Designing an antibody Fv against a Gloeothece heavy metal ATPase

A phenylalanine in a loop, just past the end of a helix, is the most distinctive residue of this site, offering a large aromatic face beside a helical surface of mixed hydrophobic and charged side chains. The target is a heavy metal translocating P-type ATPase from Gloeothece, possibly just one domain of it, and the binder is an antibody Fv. All structures and outcomes here are model predictions, not experimental measurements.

Target sequence: MEYDVVHQVPGRVRYRIPQLAHDPELVENLQFLLGREEYVTEVRIKPFASSLVVSYQTESLSAEKVQTQLENLFKIADLVFPKEVQKKP

Starting Fv: VH: EVQLVESGGGLVQPGGSLRLSCAASGFTFDDYITHWVRQAPGKGLEWVARIKSDTGKTRYADSVKGRFTISADTSKNTAYLQMNSLRAEDTAVYYCARVDEDEENLLSGFAYWGQGTLVTVSS VL: DIQMTQSPSSLSASVGDRVTITCRASQDLSVLSQYALAWYQQKPGKAPKLLIYWADSLQSGVPSRFSGSGSGTDFTLTISSLQPEDFATYYCQQGLLGALTFGQGTKVEIK

Backbone model:
């Protein structure tokens, strides 16, 4: 998955991810996965702007460590089924 | 009880083709990710391909890209590996594998493996 | 791609010995506040068996003498007291890419 860091400050990073604009499953998976991370405090996705903004705690992880985890998450985000996805009858 | 069963292995000449099947039973979800992993005689494990059944999204190892095609038929709970333009280095036992359905993160390792099916590519 | 290097490639040990096997990844495996690394045991003619996932979580049905540890790029599988059924080949595996990567394996043999 292609991504760029657009802007970052302590506690907040914005990514540009072109795939967001045409892959609603990716949007759902990122919201699911990031919502489970204790260091993440807020997630904003604007799919048609190809924008992901992540706000995070700075007490226990450096910005570099947060960025490493987020970028590794981008490598696996299409392999996750949302927790509520069991096939409905 | 969950089970994966591979079939379709055999002897084939270089340049030939085979189609492997991975039949799944005992799983509770229709949406799943099936992986193929191979092992050449006396060698280590090599990941080959995967498919996400709900979207049809696939990934392949560079060593097989363009020659192998993974697919799934969810109505039969079966995944397939179509192997074309076979080479001697494709000789291996081919396993299908899946992660545990009960894991909240489906990337926690392969809890389920089939018995393997042998593919021999020899002139 | 993430390269996975195991050490040693083989070792000889006696029943009751403490055995350690290391695995080094070419990149940090941190994801989801854990490490995407698994360990497998394989006996000749059999499929691999999952032992450890998320670097240090013991798979159901696996004896407690097996443990995993490590962080970042460096990981270890430990067998605290080797049993006769533990003579096998062990593989580490990274779970970060859609193209999964295994270590080359470590063969544990009778001394």
């Amino acid at each position: 998955m292609e991504y760029d860091v657009v802007h970052q400050v302590p506690g907040r990073v914005r990514y540009r991810i072109p795939q967001l604009a045409h892959d609603p499953e990716l949007v759902e998976n990122l919201q699911f996965l990031l919502g489970r991370e204790e260091y993440v405090t807020e997630v904003r996705i604007k799919p048609f702007a190809s924008s992901l903004v992540v706000s995070y705690q700075t007490e226990s992880l450096s910005a570099e460590k947060v960025q490493t985890q987020l970028e590794n998450l981008f490598k696996i985000a299409d392999l996750v089924f949302p927790k509520e996805v069991q096939k409905k009858p | 009880e969950v089970q994966l069963v591979e079939s379709g292995g055999g002897l084939v000449q270089p340049g030939g083709s085979l189609r492997l099947s991975c039949a799944a039973s005992g799983f509770t979800f229709d949406d799943y990710i099936t992986h193929w992993v191979r092992q050449a005689p006396g060698k280590g494990l090599e990941w080959v391909a995967r498919i996400k059944s709900d979207t049809g999204k696939t990934r392949y190892a560079d060593s097989v890209k363009g020659r192998f095609t993974i697919s799934a038929d969810t109505s039969k709970n079966t995944a397939y590996l179509q192997m074309n333009s076979l080479r001697a280095e494709d000789t291996a036992v081919y396993y299908c594998a899946r992660v545990d359905e009960d894991e909240e993160n489906l990337l926690s390792g392969f809890a389920y493996w089939g018995q393997g099916t042998l593919v021999t590519v020899s002139s | 791609d993430i390269q996975m290097t195991q050490s040693p490639s083989s070792l000889s040990a006696s029943v009751g010995d403490r055995v350690t096997i290391t695995c080094r990844a070419s990149q940090d495996l941190s994801v989801l506040s854990q490490y995407a690394l698994a360990w497998y045991q394989q006996k000749p003619g059999k499929a691999p068996k999952l032992l450890i996932y998320w670097a240090d979580s013991l798979q159901s049905g696996v004896p407690s003498r097996f443990s995993g540890s490590g962080s970042g790029t460096d990981f270890t599988l430990t067998i605290s007291s080797l049993q006769p059924e533990d003579f096998a080949t062990y593989y580490c595996q990274q779970g970060l890419l859609g193209a999964l990567t295994f270590g080359q394996g470590t063969k544990v043999e009778i001394k």

Numbering runs sequentially along each chain, without an antibody scheme. Binder residues are marked heavy or light, and all others belong to the target.

At the start, heavy Asp31, Ile33 and Lys52 gather around target Phe81, while heavy Lys52 and Lys57 pair with target Glu25. CDR-L1 lies along the helical surface, hydrogen bonding to target Asn72 and setting light Leu32 against target Leu33 and Leu73. Each trial mutates the incumbent, meaning the best design so far, and is judged against it.

Trial 1 is light Leu96→Ser, and predicted binding is weaker. In CDR-L3, the leucine rests against target Asn72, whereas serine only grazes Lys75 and Ile76. Light Leu97 takes over the Asn72 contact, but light Leu32 loses target Leu73. Serine is probably too small and polar to fill the space, and the starting design stays.

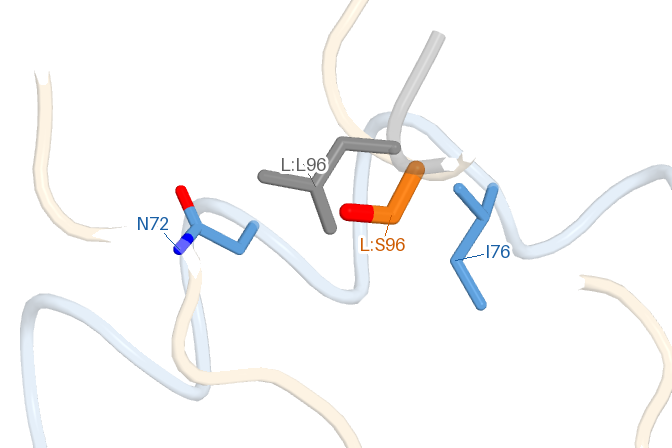
Light Leu96→Ser, with the old side chain in gray, the new one in orange, and target Asn72 and Ile76 in blue. Only one of the repeated predictions is pictured each time, with dashes for its possible hydrogen bonds; some don't hold up in repeat predictions, and the text doesn't count them.

Trial 2, light Leu29→Lys + light Gly98→Ser, gives far weaker predicted binding. Both original residues make only glancing contact, the leucine with target Asn72 and the glycine with Lys75 and Leu79. The mutant cannot be placed reliably on the target. Either mutation might disturb the shape of its loop, but their effects cannot be separated.

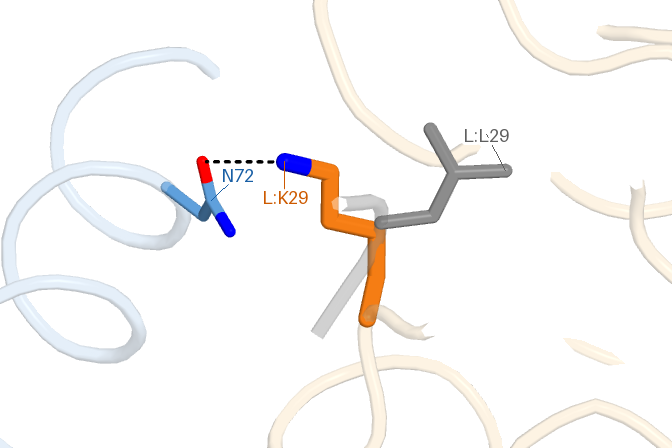
Light Leu29→Lys beside target Asn72.

In trial 3, heavy Leu106→Tyr + light Asp28→Tyr, predicted binding is much weaker. The CDR-H3 tyrosine reaches target Val80 and hydrogen bonds to the Phe81 backbone, where leucine makes little contact. The CDR-L1 tyrosine, however, gives up aspartate's salt bridge to target Lys65 and its contact with Thr68. The light chain losses plausibly outweigh the gain, though neither mutation is tested alone.

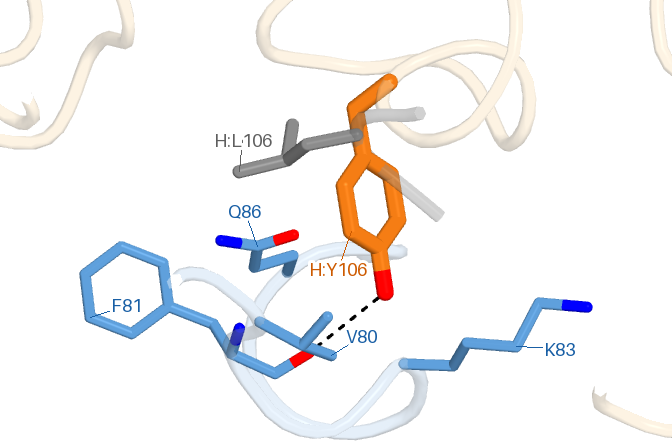
Heavy Leu106→Tyr near target Val80 and Phe81, with the old binder laid onto the new pose.

Light Ser30→Arg, trial 4, weakens predicted binding. Arginine keeps serine's contact with target Gln69 and the backbone hydrogen bond to Asn72, but the binder shifts. Light Leu32 leaves target Leu73, and light Ser33 loses its hydrogen bond to Glu37. A long cationic side chain may sit poorly near target Lys65.

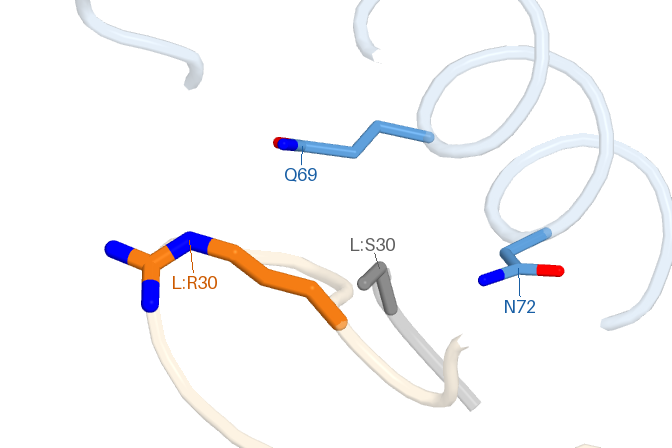
Light Ser30→Arg with target Gln69 and Asn72.

Trial 5 combines heavy Lys52→Trp + heavy Leu106→Trp, and the pair is predicted to bind more weakly. Both rings meet target Phe81, and the one in CDR-H2 also reaches Val80 and Pro82. The price is the lysine's salt bridge to target Glu25 and its contacts with Asp78 and Leu79. Added aromatic surface apparently does not repay those losses.

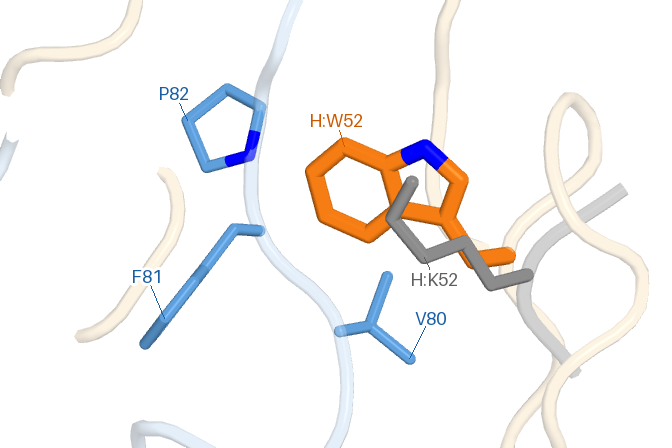
Heavy Lys52→Trp near target Val80, Phe81 and Pro82, with the old binder superimposed on the new pose.

With light Leu96→Arg in trial 6, predicted binding is far weaker. Leucine lies against target Asn72, but the arginine variant yields no trustworthy pose to compare. Repulsion from nearby target Lys75 is one possibility. Together with the serine result, this suggests that the position prefers a nonpolar side chain.

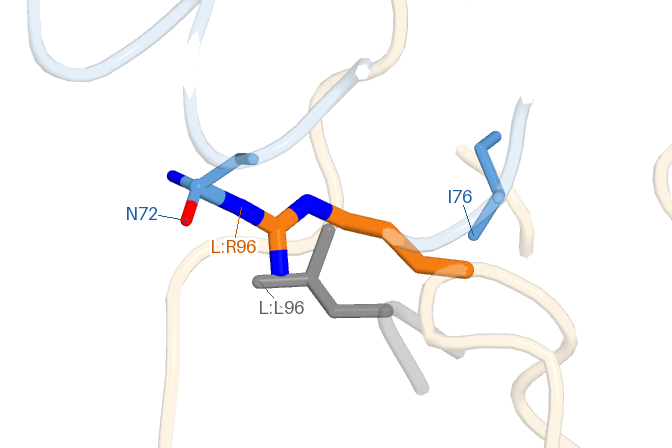
Light Leu96→Arg alongside target Asn72 and Ile76.

Trial 7 is heavy Glu104→Tyr, and predicted binding is stronger. This CDR-H3 position trades a salt bridge with target Lys83 for packing against Phe32 and Arg36, plus a hydrogen bond to Arg36. Its neighbors engage too, heavy Asn105 with target Phe81 and heavy Leu106 with Ile76. Tyrosine offers both a flat hydrophobic face and a polar tip, which seems to suit this mixed surface. The mutant becomes the incumbent.

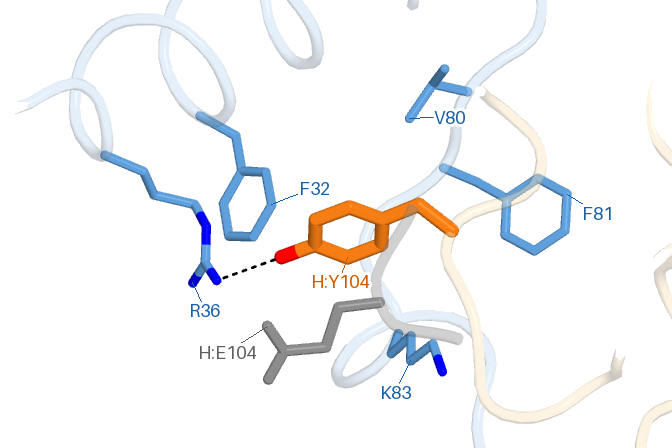
Heavy Glu104→Tyr among target Phe32, Arg36, Phe81 and Lys83, with the old binder laid onto the new pose.

Trial 8, light Gly95→Val, leaves predicted binding weaker. The CDR-L3 glycine only brushes target Ile76, and valine finds no consistent partner. Across the interface, heavy Ile33 loses target Phe81 and heavy Lys57 loses its salt bridge to Glu25. A branched side chain may crowd or reshape the loop, and the mutation is dropped.

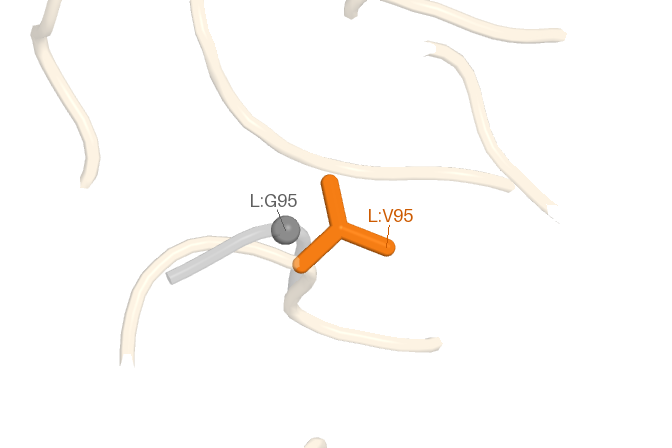
Light Gly95→Val, with no target residue near enough to be drawn.

For light Ser30→Asn, trial 9, the prediction is weaker binding. Asparagine meets target Gln69 and Asn72 just as serine does. Elsewhere, heavy Lys57 comes off target Asp78, while the gains include a salt bridge from heavy Glu103 to Arg36. These contacts do not explain the result.

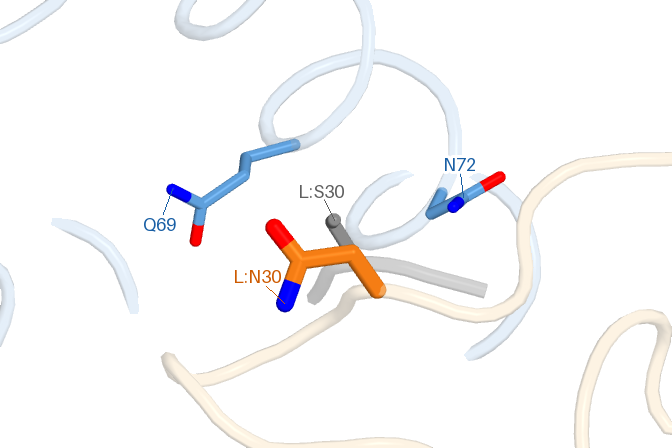
Light Ser30→Asn next to target Gln69 and Asn72.

Trial 10 combines heavy Arg50→Tyr + light Ser30→Leu, and predicted binding comes out stronger. In the incumbent, this CDR-H2 arginine simply rests on target Leu79, as does the tyrosine replacing it. The leucine preserves the contacts with target Gln69 and Asn72 and adds Lys65, perhaps using the hydrocarbon part of that lysine. Heavy Lys52 and Arg59 also gain hydrogen bonds to the target backbone. Neither mutation can take sole credit, and both are carried forward.

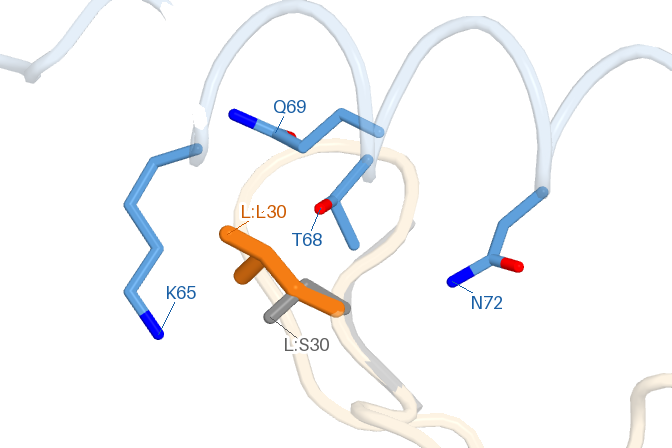
Light Ser30→Leu with target Lys65, Thr68, Gln69 and Asn72.

Heavy Asp31→Val, trial 11, leaves predicted binding essentially unchanged. In CDR-H1, valine keeps the contact with target Phe81 and adds Val85, but heavy Lys52 stops packing against Asp78 and heavy Leu106 loses Ile76. The gain and losses may cancel, and the incumbent stays.

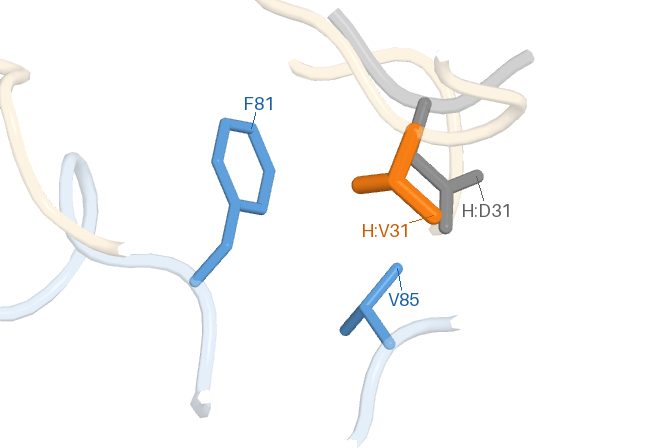
Heavy Asp31→Val beside target Phe81 and Val85.

In trial 12, light Leu30→Thr, predicted binding is weaker. Threonine holds on to target Gln69 and Asn72 but no longer reaches Lys65. Light Leu32 also loses target Leu73, and light Ser33 loses its hydrogen bonds to Glu37 and Gln69. Given the arginine and asparagine results, leucine's advantage probably combines reach with nonpolar character.

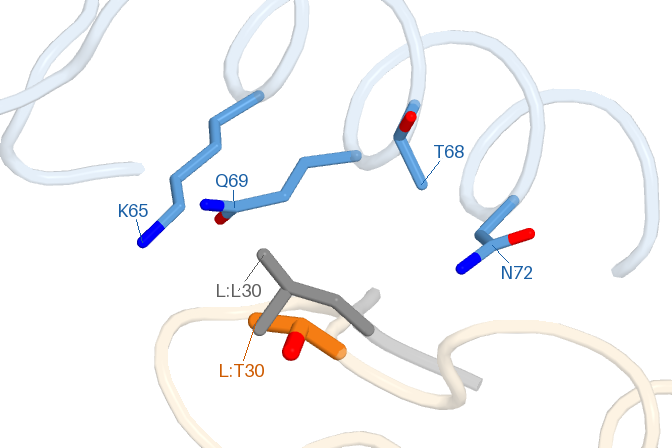
Light Leu30→Thr against target Lys65, Thr68, Gln69 and Asn72.

Trial 13 is light Leu32→Ala + light Leu96→Ile, which is predicted to bind far more weakly. Alanine gives up the hydrophobic contacts with target Leu33 and Leu73 and merely skims Glu37, and other CDR-L1 contacts fall away too. Isoleucine retains leucine's contacts with target Asn72 and Lys75. That makes the alanine the likelier cause, although the trial does not isolate it.

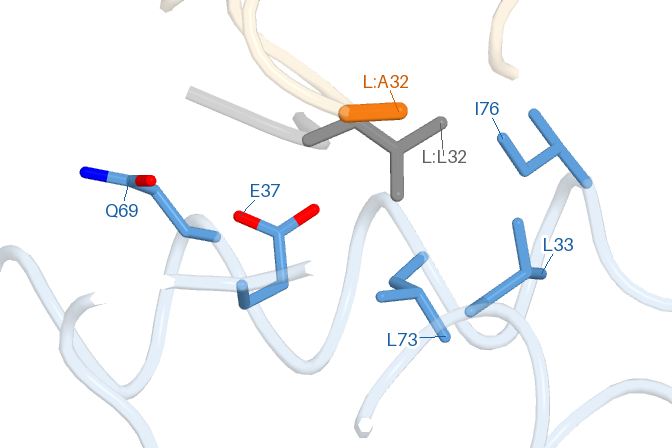
Light Leu32→Ala among target Leu33, Glu37, Gln69, Leu73 and Ile76.

With light Ser33→Arg in trial 14, predicted binding is much weaker. Arginine forms a salt bridge with target Glu38 but abandons serine's hydrogen bonds to Glu37 and Gln69. Light Leu32 slips off target Leu73, and even heavy Lys57 loses Glu25. The small serine seems to let the loop sit close, a fit that a new charge pair does not replace.

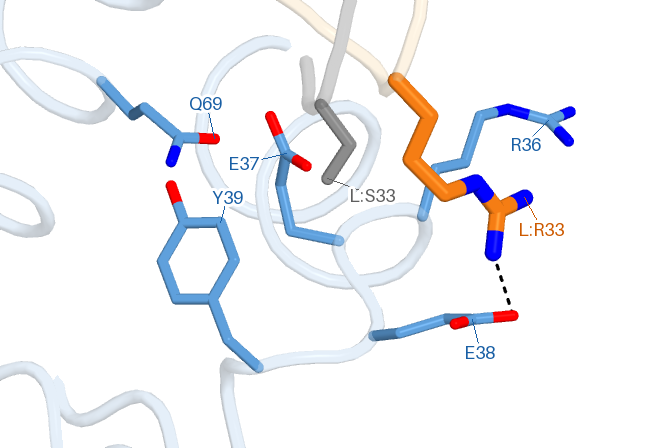
Light Ser33→Arg near target Glu37, Glu38 and Gln69.

Trial 15, heavy Ile33→Tyr, weakens predicted binding. Either side chain at this CDR-H1 position touches target Leu79 and Phe81, so the differences lie next door. Heavy Lys52 loses its salt bridge to target Glu25 and its hydrogen bond to the Asp78 backbone, and heavy Asp31 loses Phe81. The larger ring may be crowding its neighbors.

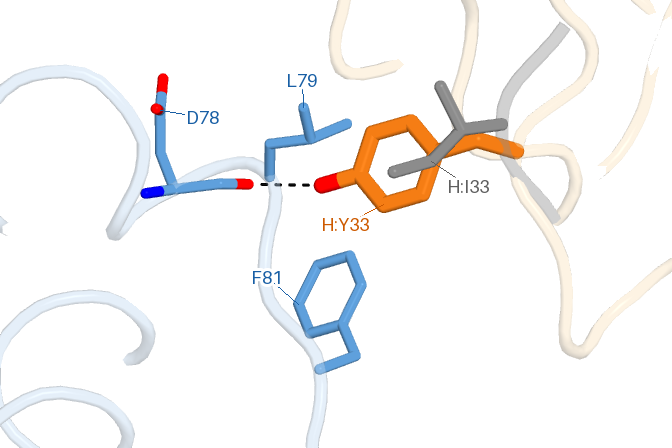
Heavy Ile33→Tyr with target Asp78, Leu79 and Phe81.

For heavy Asp31→Leu, trial 16, predicted binding is about the same. Aspartate touches target Phe81, whereas leucine makes no lasting contact, and heavy Lys52 loses its hydrogen bond to the Asp78 backbone. With valine also neutral, this position appears to contribute little. The incumbent keeps its aspartate.

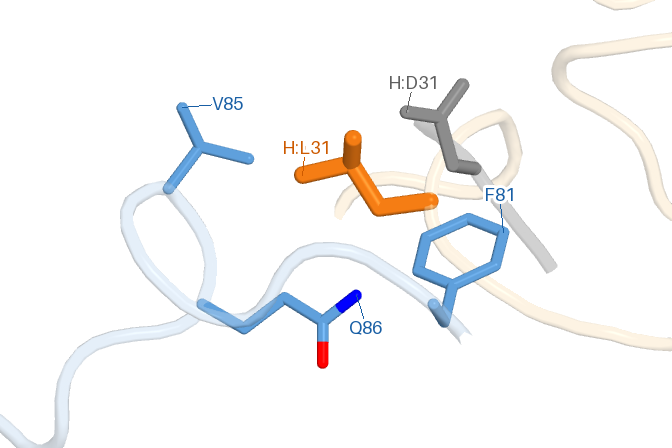
Heavy Asp31→Leu alongside target Phe81, Val85 and Gln86.

Trial 17 is light Leu29→Ala, and predicted binding is far weaker. Neither side chain does more than graze target Asn72, yet the binder shifts. Light Asp28 loses target Thr68, and light Leu32 moves from Leu73 toward Arg36 and Glu37. The leucine probably supports the shape of CDR-L1 from within, which would also fit the lysine variant in trial 2.

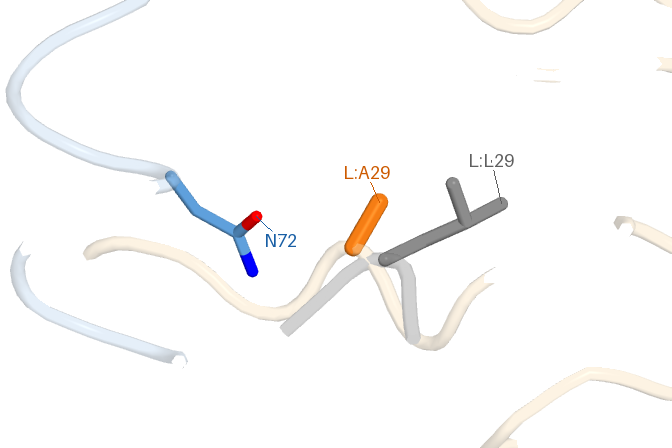
Light Leu29→Ala next to target Asn72.

In trial 18, heavy Ile33→Gly, predicted binding is stronger. Isoleucine's packing against target Leu79 and Phe81 dwindles to a faint touch on Phe81. Heavy Lys52 and Lys57 now both lie against target Leu79, and the latter hydrogen bonds to the Asp78 backbone, although heavy Lys52 lets go of Asp78 and heavy Asp31 leaves Phe81. Removing the side chain may give CDR-H2 room to settle, consistent with the opposite result for tyrosine. The mutation is kept.

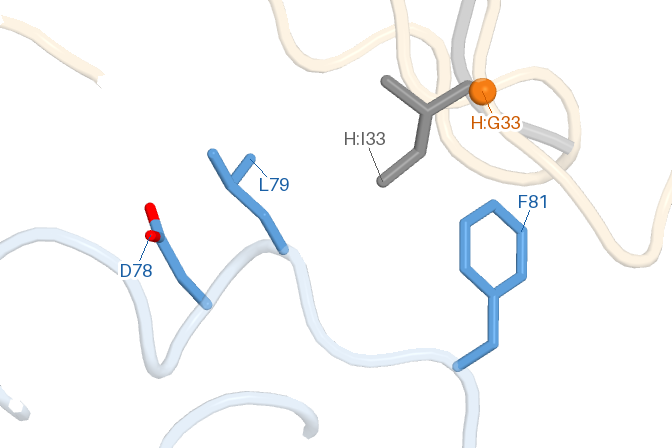
Heavy Ile33→Gly with target Asp78, Leu79 and Phe81.

The best design overall carries heavy Ile33→Gly + heavy Arg50→Tyr + heavy Glu104→Tyr + light Ser30→Leu. Its predicted binding is far stronger than that of the starting Fv, and its interface is modelled with confidence.

Final Fv: VH: EVQLVESGGGLVQPGGSLRLSCAASGFTFDDYGTHWVRQAPGKGLEWVAYIKSDTGKTRYADSVKGRFTISADTSKNTAYLQMNSLRAEDTAVYYCARVDEDEYNLLSGFAYWGQGTLVTVSS VL: DIQMTQSPSSLSASVGDRVTITCRASQDLLVLSQYALAWYQQKPGKAPKLLIYWADSLQSGVPSRFSGSGSGTDFTLTISSLQPEDFATYYCQQGLLGALTFGQGTKVEIK

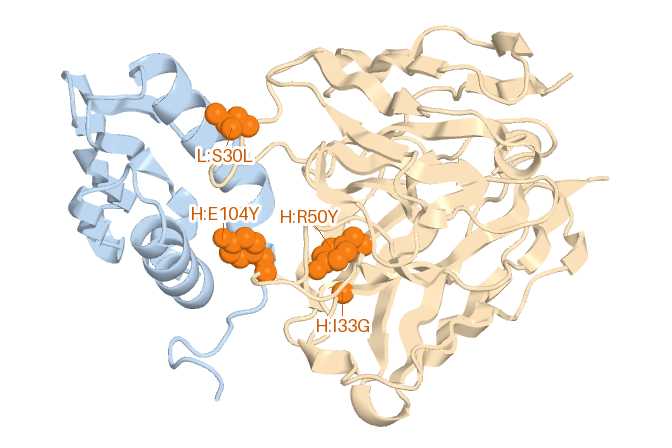
The whole final complex, with the target in pale blue, the binder in pale orange and the side chains that differ from the start as orange spheres.

On the heavy chain, the predictions favor nonpolar contact with target Leu79, Val80 and Phe81, bordered by positive charge. Heavy Lys52, Lys57 and Arg59 complement the acidic group of target Asp23, Glu25 and Asp78, while heavy Tyr50 and Leu106 help cover Leu79. Tyrosine is preferred to glutamate at heavy 104, though its partners vary and in the final model are target Leu33, Val80 and the Phe81 backbone. Heavy 33 does best with glycine among the residues tried, and heavy 31 is tolerant.

On the light chain, the predictions favor a CDR-L1 that keeps its shape along the helical surface. That means aspartate at light 28 for target Lys65, leucine at light 30 against Lys65 and Gln69, leucine at light 32 against Leu33 and Leu73, and a small hydrogen-bonding serine at light 33 for Glu37. Light 96 is best left as a leucine beside target Asn72. The changes to avoid are arginine at light 30, 33 or 96, extra bulk at heavy 33, and replacing light Leu29 or light Gly95 simply because they make so little contact with the target.